# Designing a nanobody against an ArsR/SmtB family transcription factor

The target, an ArsR/SmtB family transcription factor from Alphaproteobacteria: MMSPESMDAVFQALASATRREMLDIVRNDPGLSVGAVAQRFDVSRVAVMRHLSVLEEAGLIISDKRGRTRHLYMNAVPIQMIHDRWSSEYSGLWAGRMLDIKHLAEQRRAREGRDDEAETDAQKTGEPS

The starting nanobody, numbered sequentially along its chain: QVQLVETGGGLVQAGGSLRLSCAASGNTFGIHIMGWYRQAPGKQRELVAAITRIGLTDYADSVQGRFTISRDNAKNAVYLQMNSLTPEDTAVYFCNALKFRDRGGTRVDNYWGQGTQVTVSS

The two are predicted to dock like this:
């Protein structure tokens, strides 16, 4: 399970249109250098490094050194973990709610059947007598 | 407050090498990016190399392949290995640290060293 601090970092990283665009660029063209990513934006190289640092700290971007340059790759695992937390839990809640509704319906039918039998039995016994 | 202390500058002949070191002290929590800038006489200060806490690096085109930045997080130190030096590399080299005040890096504090002179003779 992702720690609250790690989850906060992912949400903070994703709360920037610029950083989301950087993720799209890196996902669509894996292995880009920092310079190649920076060419896509009208901001300073330092500003790009700041954004990439935020993404890197969140675990959303990984760099790998090949020769003299570092190459960037998107890591979707933190996003999948967030999705699984609420999507899986939500799906489990709905499945459980349907089972609860089914069980209540089955219990009501059994009670209604038993009550009908008891009323019928009571009418029969009350009549003989 | 963060203090940055550079060492390793000096005079070297063209084709030679130097290694710059910079140690950060004080309230160093939150330093995400460390780097080196340089300023030659009559020129603007320019980025030479930068490195994140996890090791992502960026280099000015003019030094790519010749300079290597590295970082020791336990020592709060950053290093610049400068190989194949030319007279155009002559400048005062400044250590820089970017301290994030928030997780998103929207608010940052810049800290600078006093600078160390690198002189490359032809």
């Amino acid at each position: 399970m992702m720690s609250p601090e790690s989850m906060d970092a992912v949400f903070q990283a994703l709360a920037s249109a610029t950083r989301r665009e950087m993720l799209d660029i890196v996902r669509n063209d894996p292995g880009l250098s920092v310079g190649a990513v920076a060419q896509r934006f009208d901001v300073s190289r330092v500003a790009v490094m700041r954004h990439l640092s935020v993404l890197e700290e969140a675990g959303l971007i990984i760099s790998d050194k090949r020769g003299r340059t570092r190459h960037l790759y998107m890591n979707a695992v933190p996003i999948q973990m967030i999705h699984d937390r609420w999507s899986s839990e939500y799906s489990g809640l709905w499945a459980g709610r349907m089972l609860d509704i089914k069980h209540l319906a089955e219990q009501r039918r059994a009670r209604e059947g038993r009550d009908d039998e008891a009323e019928t039995d009571a009418q029969k016994t009350g009549e003989p007598s | 407050q963060v203090q940055l202390v550079e060492t390793g500058g000096g005079l070297v002949q063209a084709g030679g090498s130097l290694r710059l070191s910079c140690a950060a002290s004080g309230n160093t929590f939150g330093i995400h990016i460390m780097g080196w800038y340089r300023q030659a006489p009559g020129k603007q200060r320019e980025l030479v190399a930068a490195i994140t806490r996890i090791g992502l690096t960026d280099y000015a085109d003019s030094v790519q392949g010749r300079f290597t930045i590295s970082r020791d997080n336990a020592k709060n130190a950053v290093y610049l290995q400068m190989n194949s030096l030319t007279p155009e590399d002559t400048a005062v080299y400044f250590c820089n640290a970017l301290k994030f005040r928030d997780r998103g890096g929207t608010r940052v504090d810049n800290y600078w060293g006093q600078g160390t002179q690198v002189t490359v003779s032809s």

All structures and outcomes here are computed predictions, not laboratory measurements.

## CDR2 and the target's helices

Q: The binder's D58, in CDR2, rests against the target's V34 and M49 and forms a salt bridge with its R45. How does the D58->L variant bind compared with the starting design, our first parent?

A: It is predicted to bind far more weakly. No reliable bound structure emerges, so its contacts are unknown. Leucine cannot pair with arginine, and losing that charge is the likely cause.

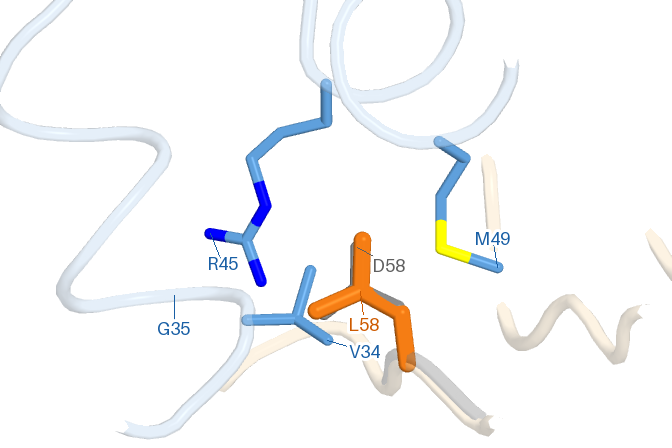
The binder's D58->L, laid onto the parent's pose near target V34, R45 and M49, with the old side chain gray, the new one orange and target residues blue. Throughout, dashed lines are the polar contacts of just the one model drawn; only those that persist from model to model count as bonds in the text.

Q: Would you expect D58->E, a longer acid at the same spot, to help the binder engage the target?

A: No, it is predicted to hinder engagement. E58 keeps the salt bridge with target R45 and touches M49, but leaves V34, and the binder's G65 loses its backbone hydrogen bond to target R68. The extra methylene may fit less neatly. D58 stays.

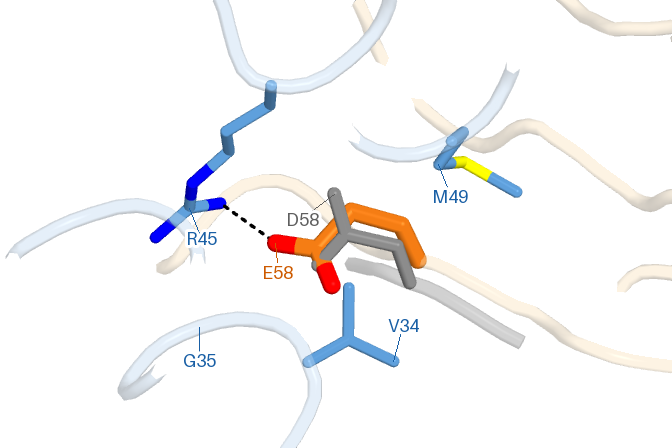
The binder's D58->E with target V34, R45 and M49.

Q: The binder's I54, in CDR2, lies against the target's E56 and E57. Is it a worse binder after I54->L?

A: No, it is predicted to bind better, and this variant becomes the parent. L54 touches the same glutamates, while the binder's H32 gains a hydrogen bond to target E57 and its F100 reaches target S53. Moving the side chain's branch away from the backbone may let the loops settle better.

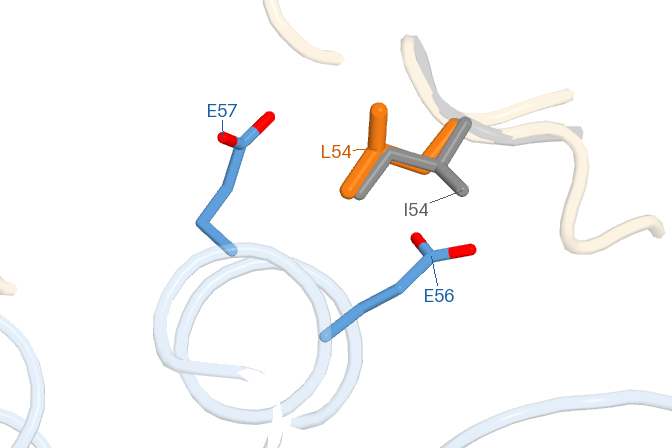
The binder's I54->L with target E56 and E57.

## CDR2 and CDR3 at the basic residues

Q: The binder's T57 only grazes target V34, M49 and R70, its D58 pairs with target R45, and its L98, in CDR3, leans on target R50. Can I order T57->D, D58->E and L98->E together without worrying about losing binding?

A: Yes, as far as the prediction goes: binding should improve, and all three changes enter the parent. D57 forms salt bridges with target K65 and R70, E98 forms one with R50, and E58 keeps the one with R45. Since D58->E alone was unfavorable, the new charge pairs probably supply the gain, though this variant cannot divide the credit.

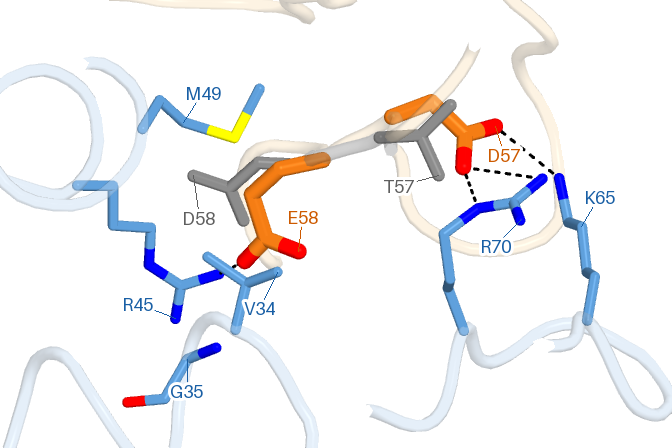
The binder's T57->D and D58->E with target V34, R45, M49, K65 and R70.

## The middle of CDR2

Q: The binder's G55 makes only glancing contact with target E56 and R70. How does G55->L bind compared with the parent?

A: It is predicted to bind about as well, and G55 stays. L55 hydrogen-bonds to target R70 through its backbone, as glycine did in the starting design. The added side chain seems to find nothing to grip.

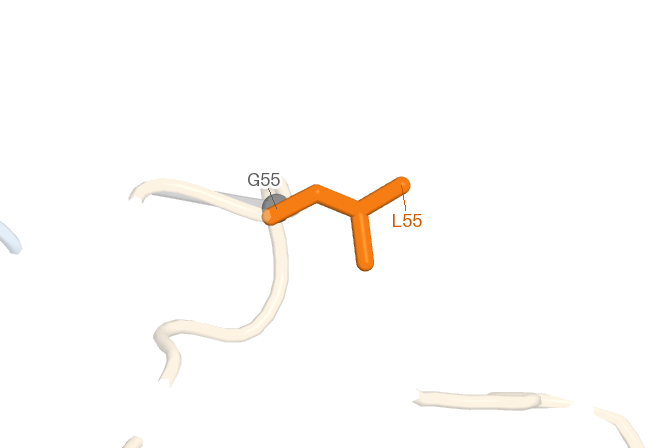
The binder's G55->L, with no target residue close enough to be drawn.

Q: The binder's L54 sits against target E56 and E57. Would you expect L54->Y to help?

A: No, predicted engagement is essentially unaffected, so L54 remains. Tyrosine touches the same glutamates, while the binder's H32 and R53 lose their contact and salt bridge, respectively, with target E57. The ring's larger surface may offset those losses.

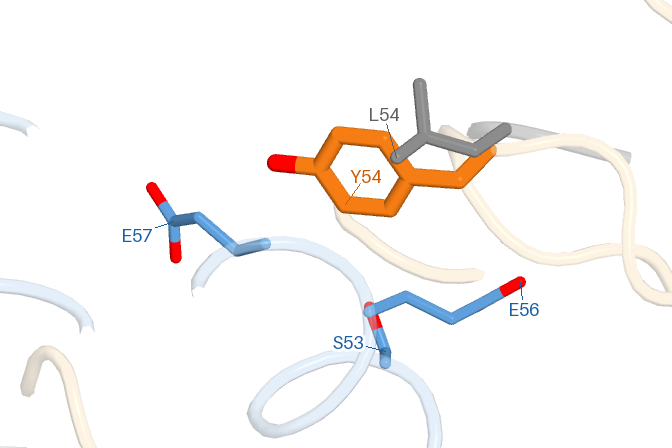
The binder's L54->Y with target S53, E56 and E57.

## CDR1 beside the target's M49 and R50

Q: The binder's I33, in CDR1, nestles against target M49 and R50. Does I33->R make it a worse binder?

A: Yes, it is predicted to bind far worse, with no trustworthy pose to inspect. Arginine would put a long, positive side chain beside target R50, in a place that probably suits a compact nonpolar one. I33 stays.

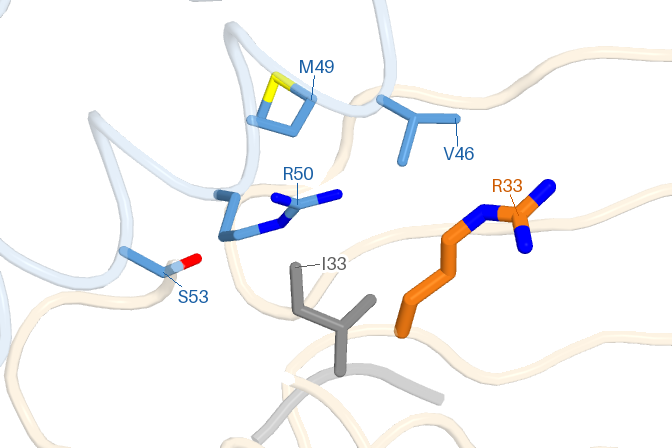
The binder's I33->R with target V46, M49, R50 and S53.

## CDR2 facing the target's R45, K65 and R70

Q: The binder's D57 forms salt bridges with target K65 and R70. Can I order D57->Y without risking binding?

A: No, predicted binding drops, and the parent keeps D57. Tyrosine lies against target R70 and hydrogen-bonds to the backbone of R68, while the binder's Q64 loses its own bond to that backbone. These neutral contacts apparently cannot replace the salt bridges.

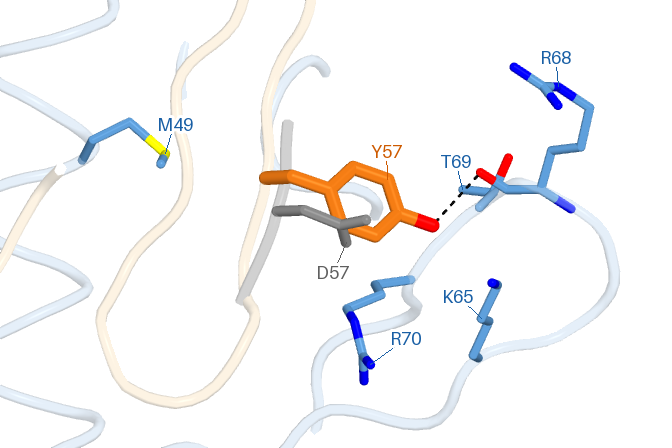
The binder's D57->Y with target K65, R68 and R70.

Q: The binder's E58 touches target V34 and M49 and pairs with R45. How does restoring aspartate, E58->D, compare with the parent?

A: It is predicted to bind more tightly and becomes the new parent. D58 keeps the same partners, and the binder's framework L47 shifts from target V46 to R45. These contacts do little to explain the gain, but aspartate has now beaten glutamate in two backgrounds, perhaps because a shorter side chain gives up less freedom on binding.

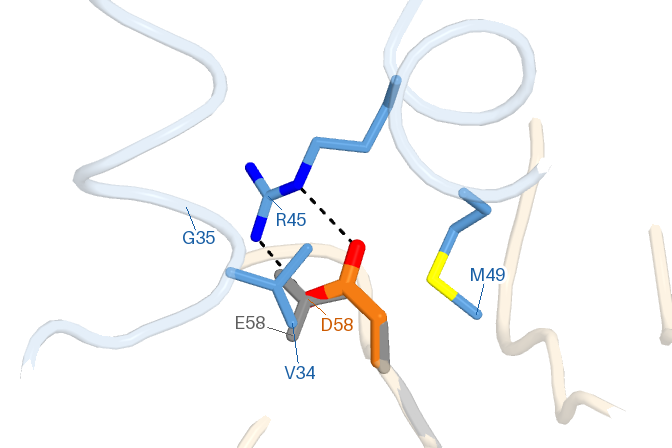
The binder's E58->D with target V34, R45 and M49.

Q: The binder's D57 still pairs with target K65 and R70. Would you expect D57->N, similar in shape but uncharged, to help?

A: No, it should hinder engagement, according to the prediction, and is not kept. N57 loses the salt bridges and merely brushes target V34, M49, R68 and R70. With size nearly unchanged, charge is the likeliest explanation.

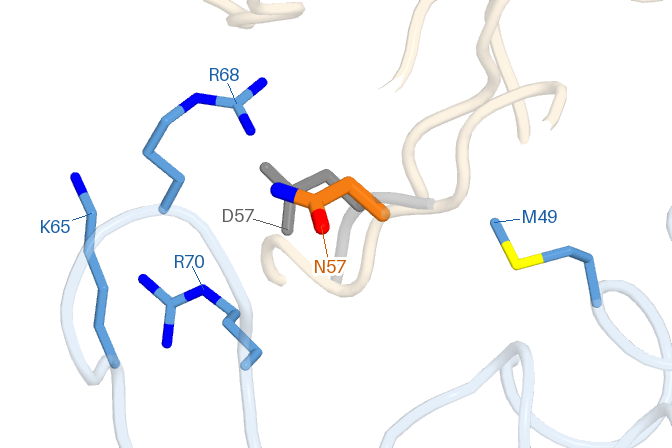
The binder's D57->N with target M49, K65, R68 and R70.

## The nonpolar contacts and CDR3

Q: The binder's L56, in CDR2, is tucked among target M49, L52, E56, R70 and L72. Its E98 pairs with target R50, which its F100 also touches. Is it a worse binder after L56->W, E98->Y and F100->Q?

A: Yes, predicted binding is far worse, and none is kept. W56 meets target V34, L52, S53 and R70 but leaves M49, E56 and L72. Y98 lies against target V46, and Q100 hardly reaches V54, so neither holds R50. The binder's T52 also loses its hydrogen bond to target E56. Crowding by tryptophan and the release of R50 are both plausible causes, and cannot be separated here.

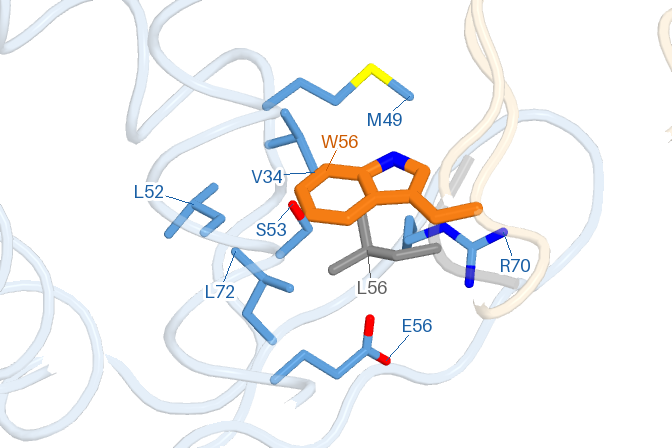
The binder's L56->W with target V34, M49, L52, S53, R70 and L72.

Q: The binder's L56 and E98 sit as before, and the backbone of its G104, in CDR3, hydrogen-bonds to target R19. Can I order L56->D, E98->N and G104->D without losing binding?

A: No, binding is predicted to fall steeply, so the parent stands. The pose shifts. The binder's D56 pairs with target R70, but gives up the nonpolar contacts and sits near the like charge of target E56. N98 offers target R50 only a hydrogen bond, and D104 keeps the backbone bond to R19. Repulsion, lost packing and the lost R50 salt bridge may all contribute.

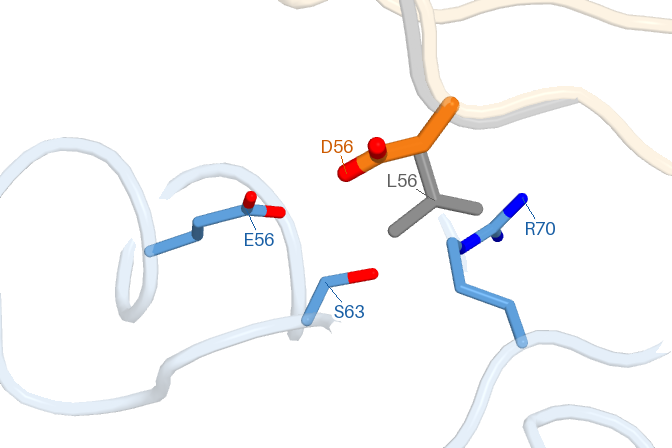
The binder's L56->D near target E56, S63 and R70, with the old binder laid onto the new pose.

Q: The binder's I33 lies against target M49 and R50. How does I33->D bind compared with the parent?

A: It is predicted to bind far more weakly and is set aside. D33 hydrogen-bonds to target S53, but leaves M49 and forms no salt bridge with R50. Both charges have now fared badly here, which suggests that isoleucine's nonpolar packing is what matters.

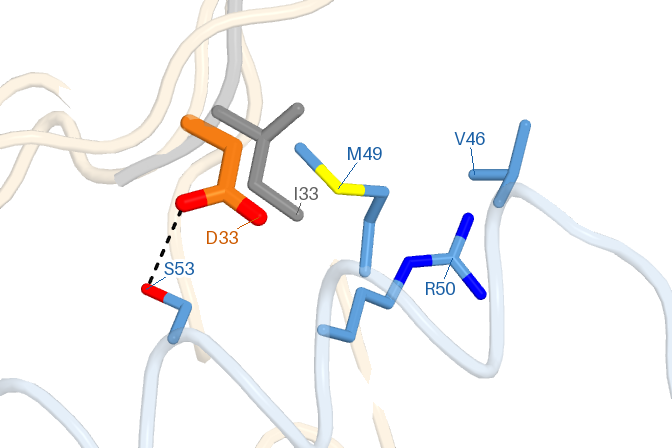
The binder's I33->D with target V46, M49, R50 and S53.

## CDR2 around the target's R70

Q: Would you expect D57->Q to help, given that the binder's D57 pairs with target K65 and R70?

A: No, it is predicted to hinder engagement, so D57 stays. Q57 only skims target V34, M49 and R70. As with tyrosine and asparagine, the missing negative charge is the probable reason.

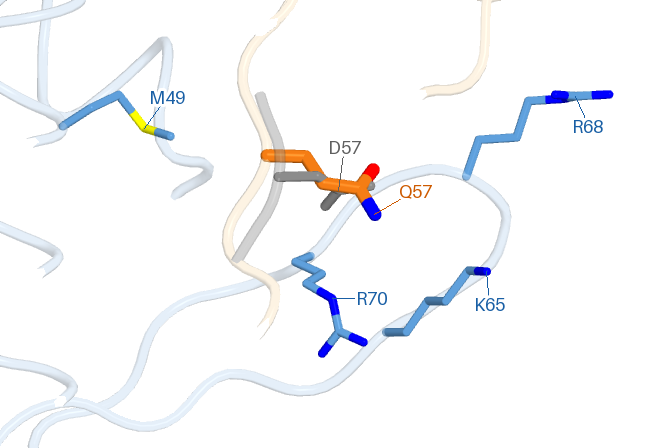
The binder's D57->Q with target M49, K65, R68 and R70.

Q: The binder's L56 touches target M49, L52, E56, R70 and L72. Is it a worse binder after L56->M?

A: No, it is predicted to bind about the same, and L56 is retained. Methionine trades target M49 for V34 and keeps the other partners. A flexible nonpolar side chain of similar size seems to fill this space equally well.

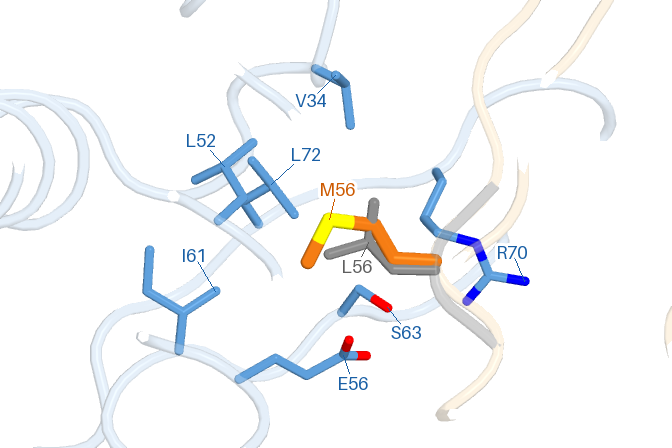
The binder's L56->M with target V34, L52, E56, R70 and L72.

## The interface as a whole

The best design carries I54->L, T57->D and L98->E, and is predicted to bind far better than the starting nanobody, with a confidently modelled interface.

Its sequence: QVQLVETGGGLVQAGGSLRLSCAASGNTFGIHIMGWYRQAPGKQRELVAAITRLGLDDYADSVQGRFTISRDNAKNAVYLQMNSLTPEDTAVYFCNAEKFRDRGGTRVDNYWGQGTQVTVSS

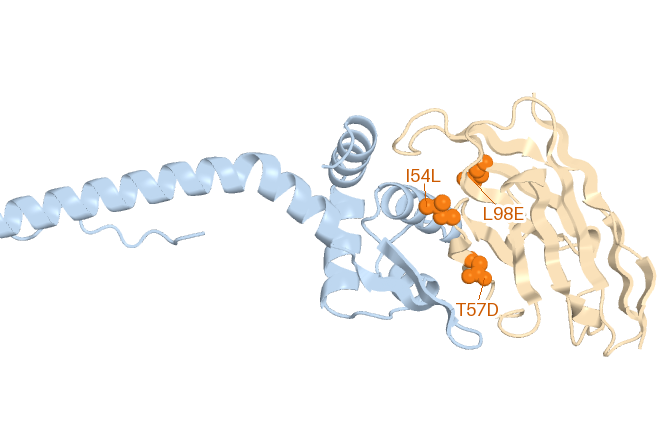
The final complex, with the target pale blue, the binder pale orange and side chains that differ from the start as orange spheres.

The predictions favor acids facing the target's basic residues: aspartate at binder position 57 for K65 and R70, and aspartate over glutamate at 58 for R45. Glutamate at 98 pairs with target R50, although it was never tested alone.

They also favor medium-sized nonpolar side chains: isoleucine at binder position 33 against target M49 and R50, and leucine or methionine at 56 against target L52 and L72. At 54, leucine or tyrosine is preferred to isoleucine, while leucine at 55 adds nothing.

The predictions argue against neutral residues at binder positions 57 and 58 and against charge at 33, even with an arginine nearby to pair with. Tryptophan or aspartate at 56 also looks risky, though each was tried only alongside other changes.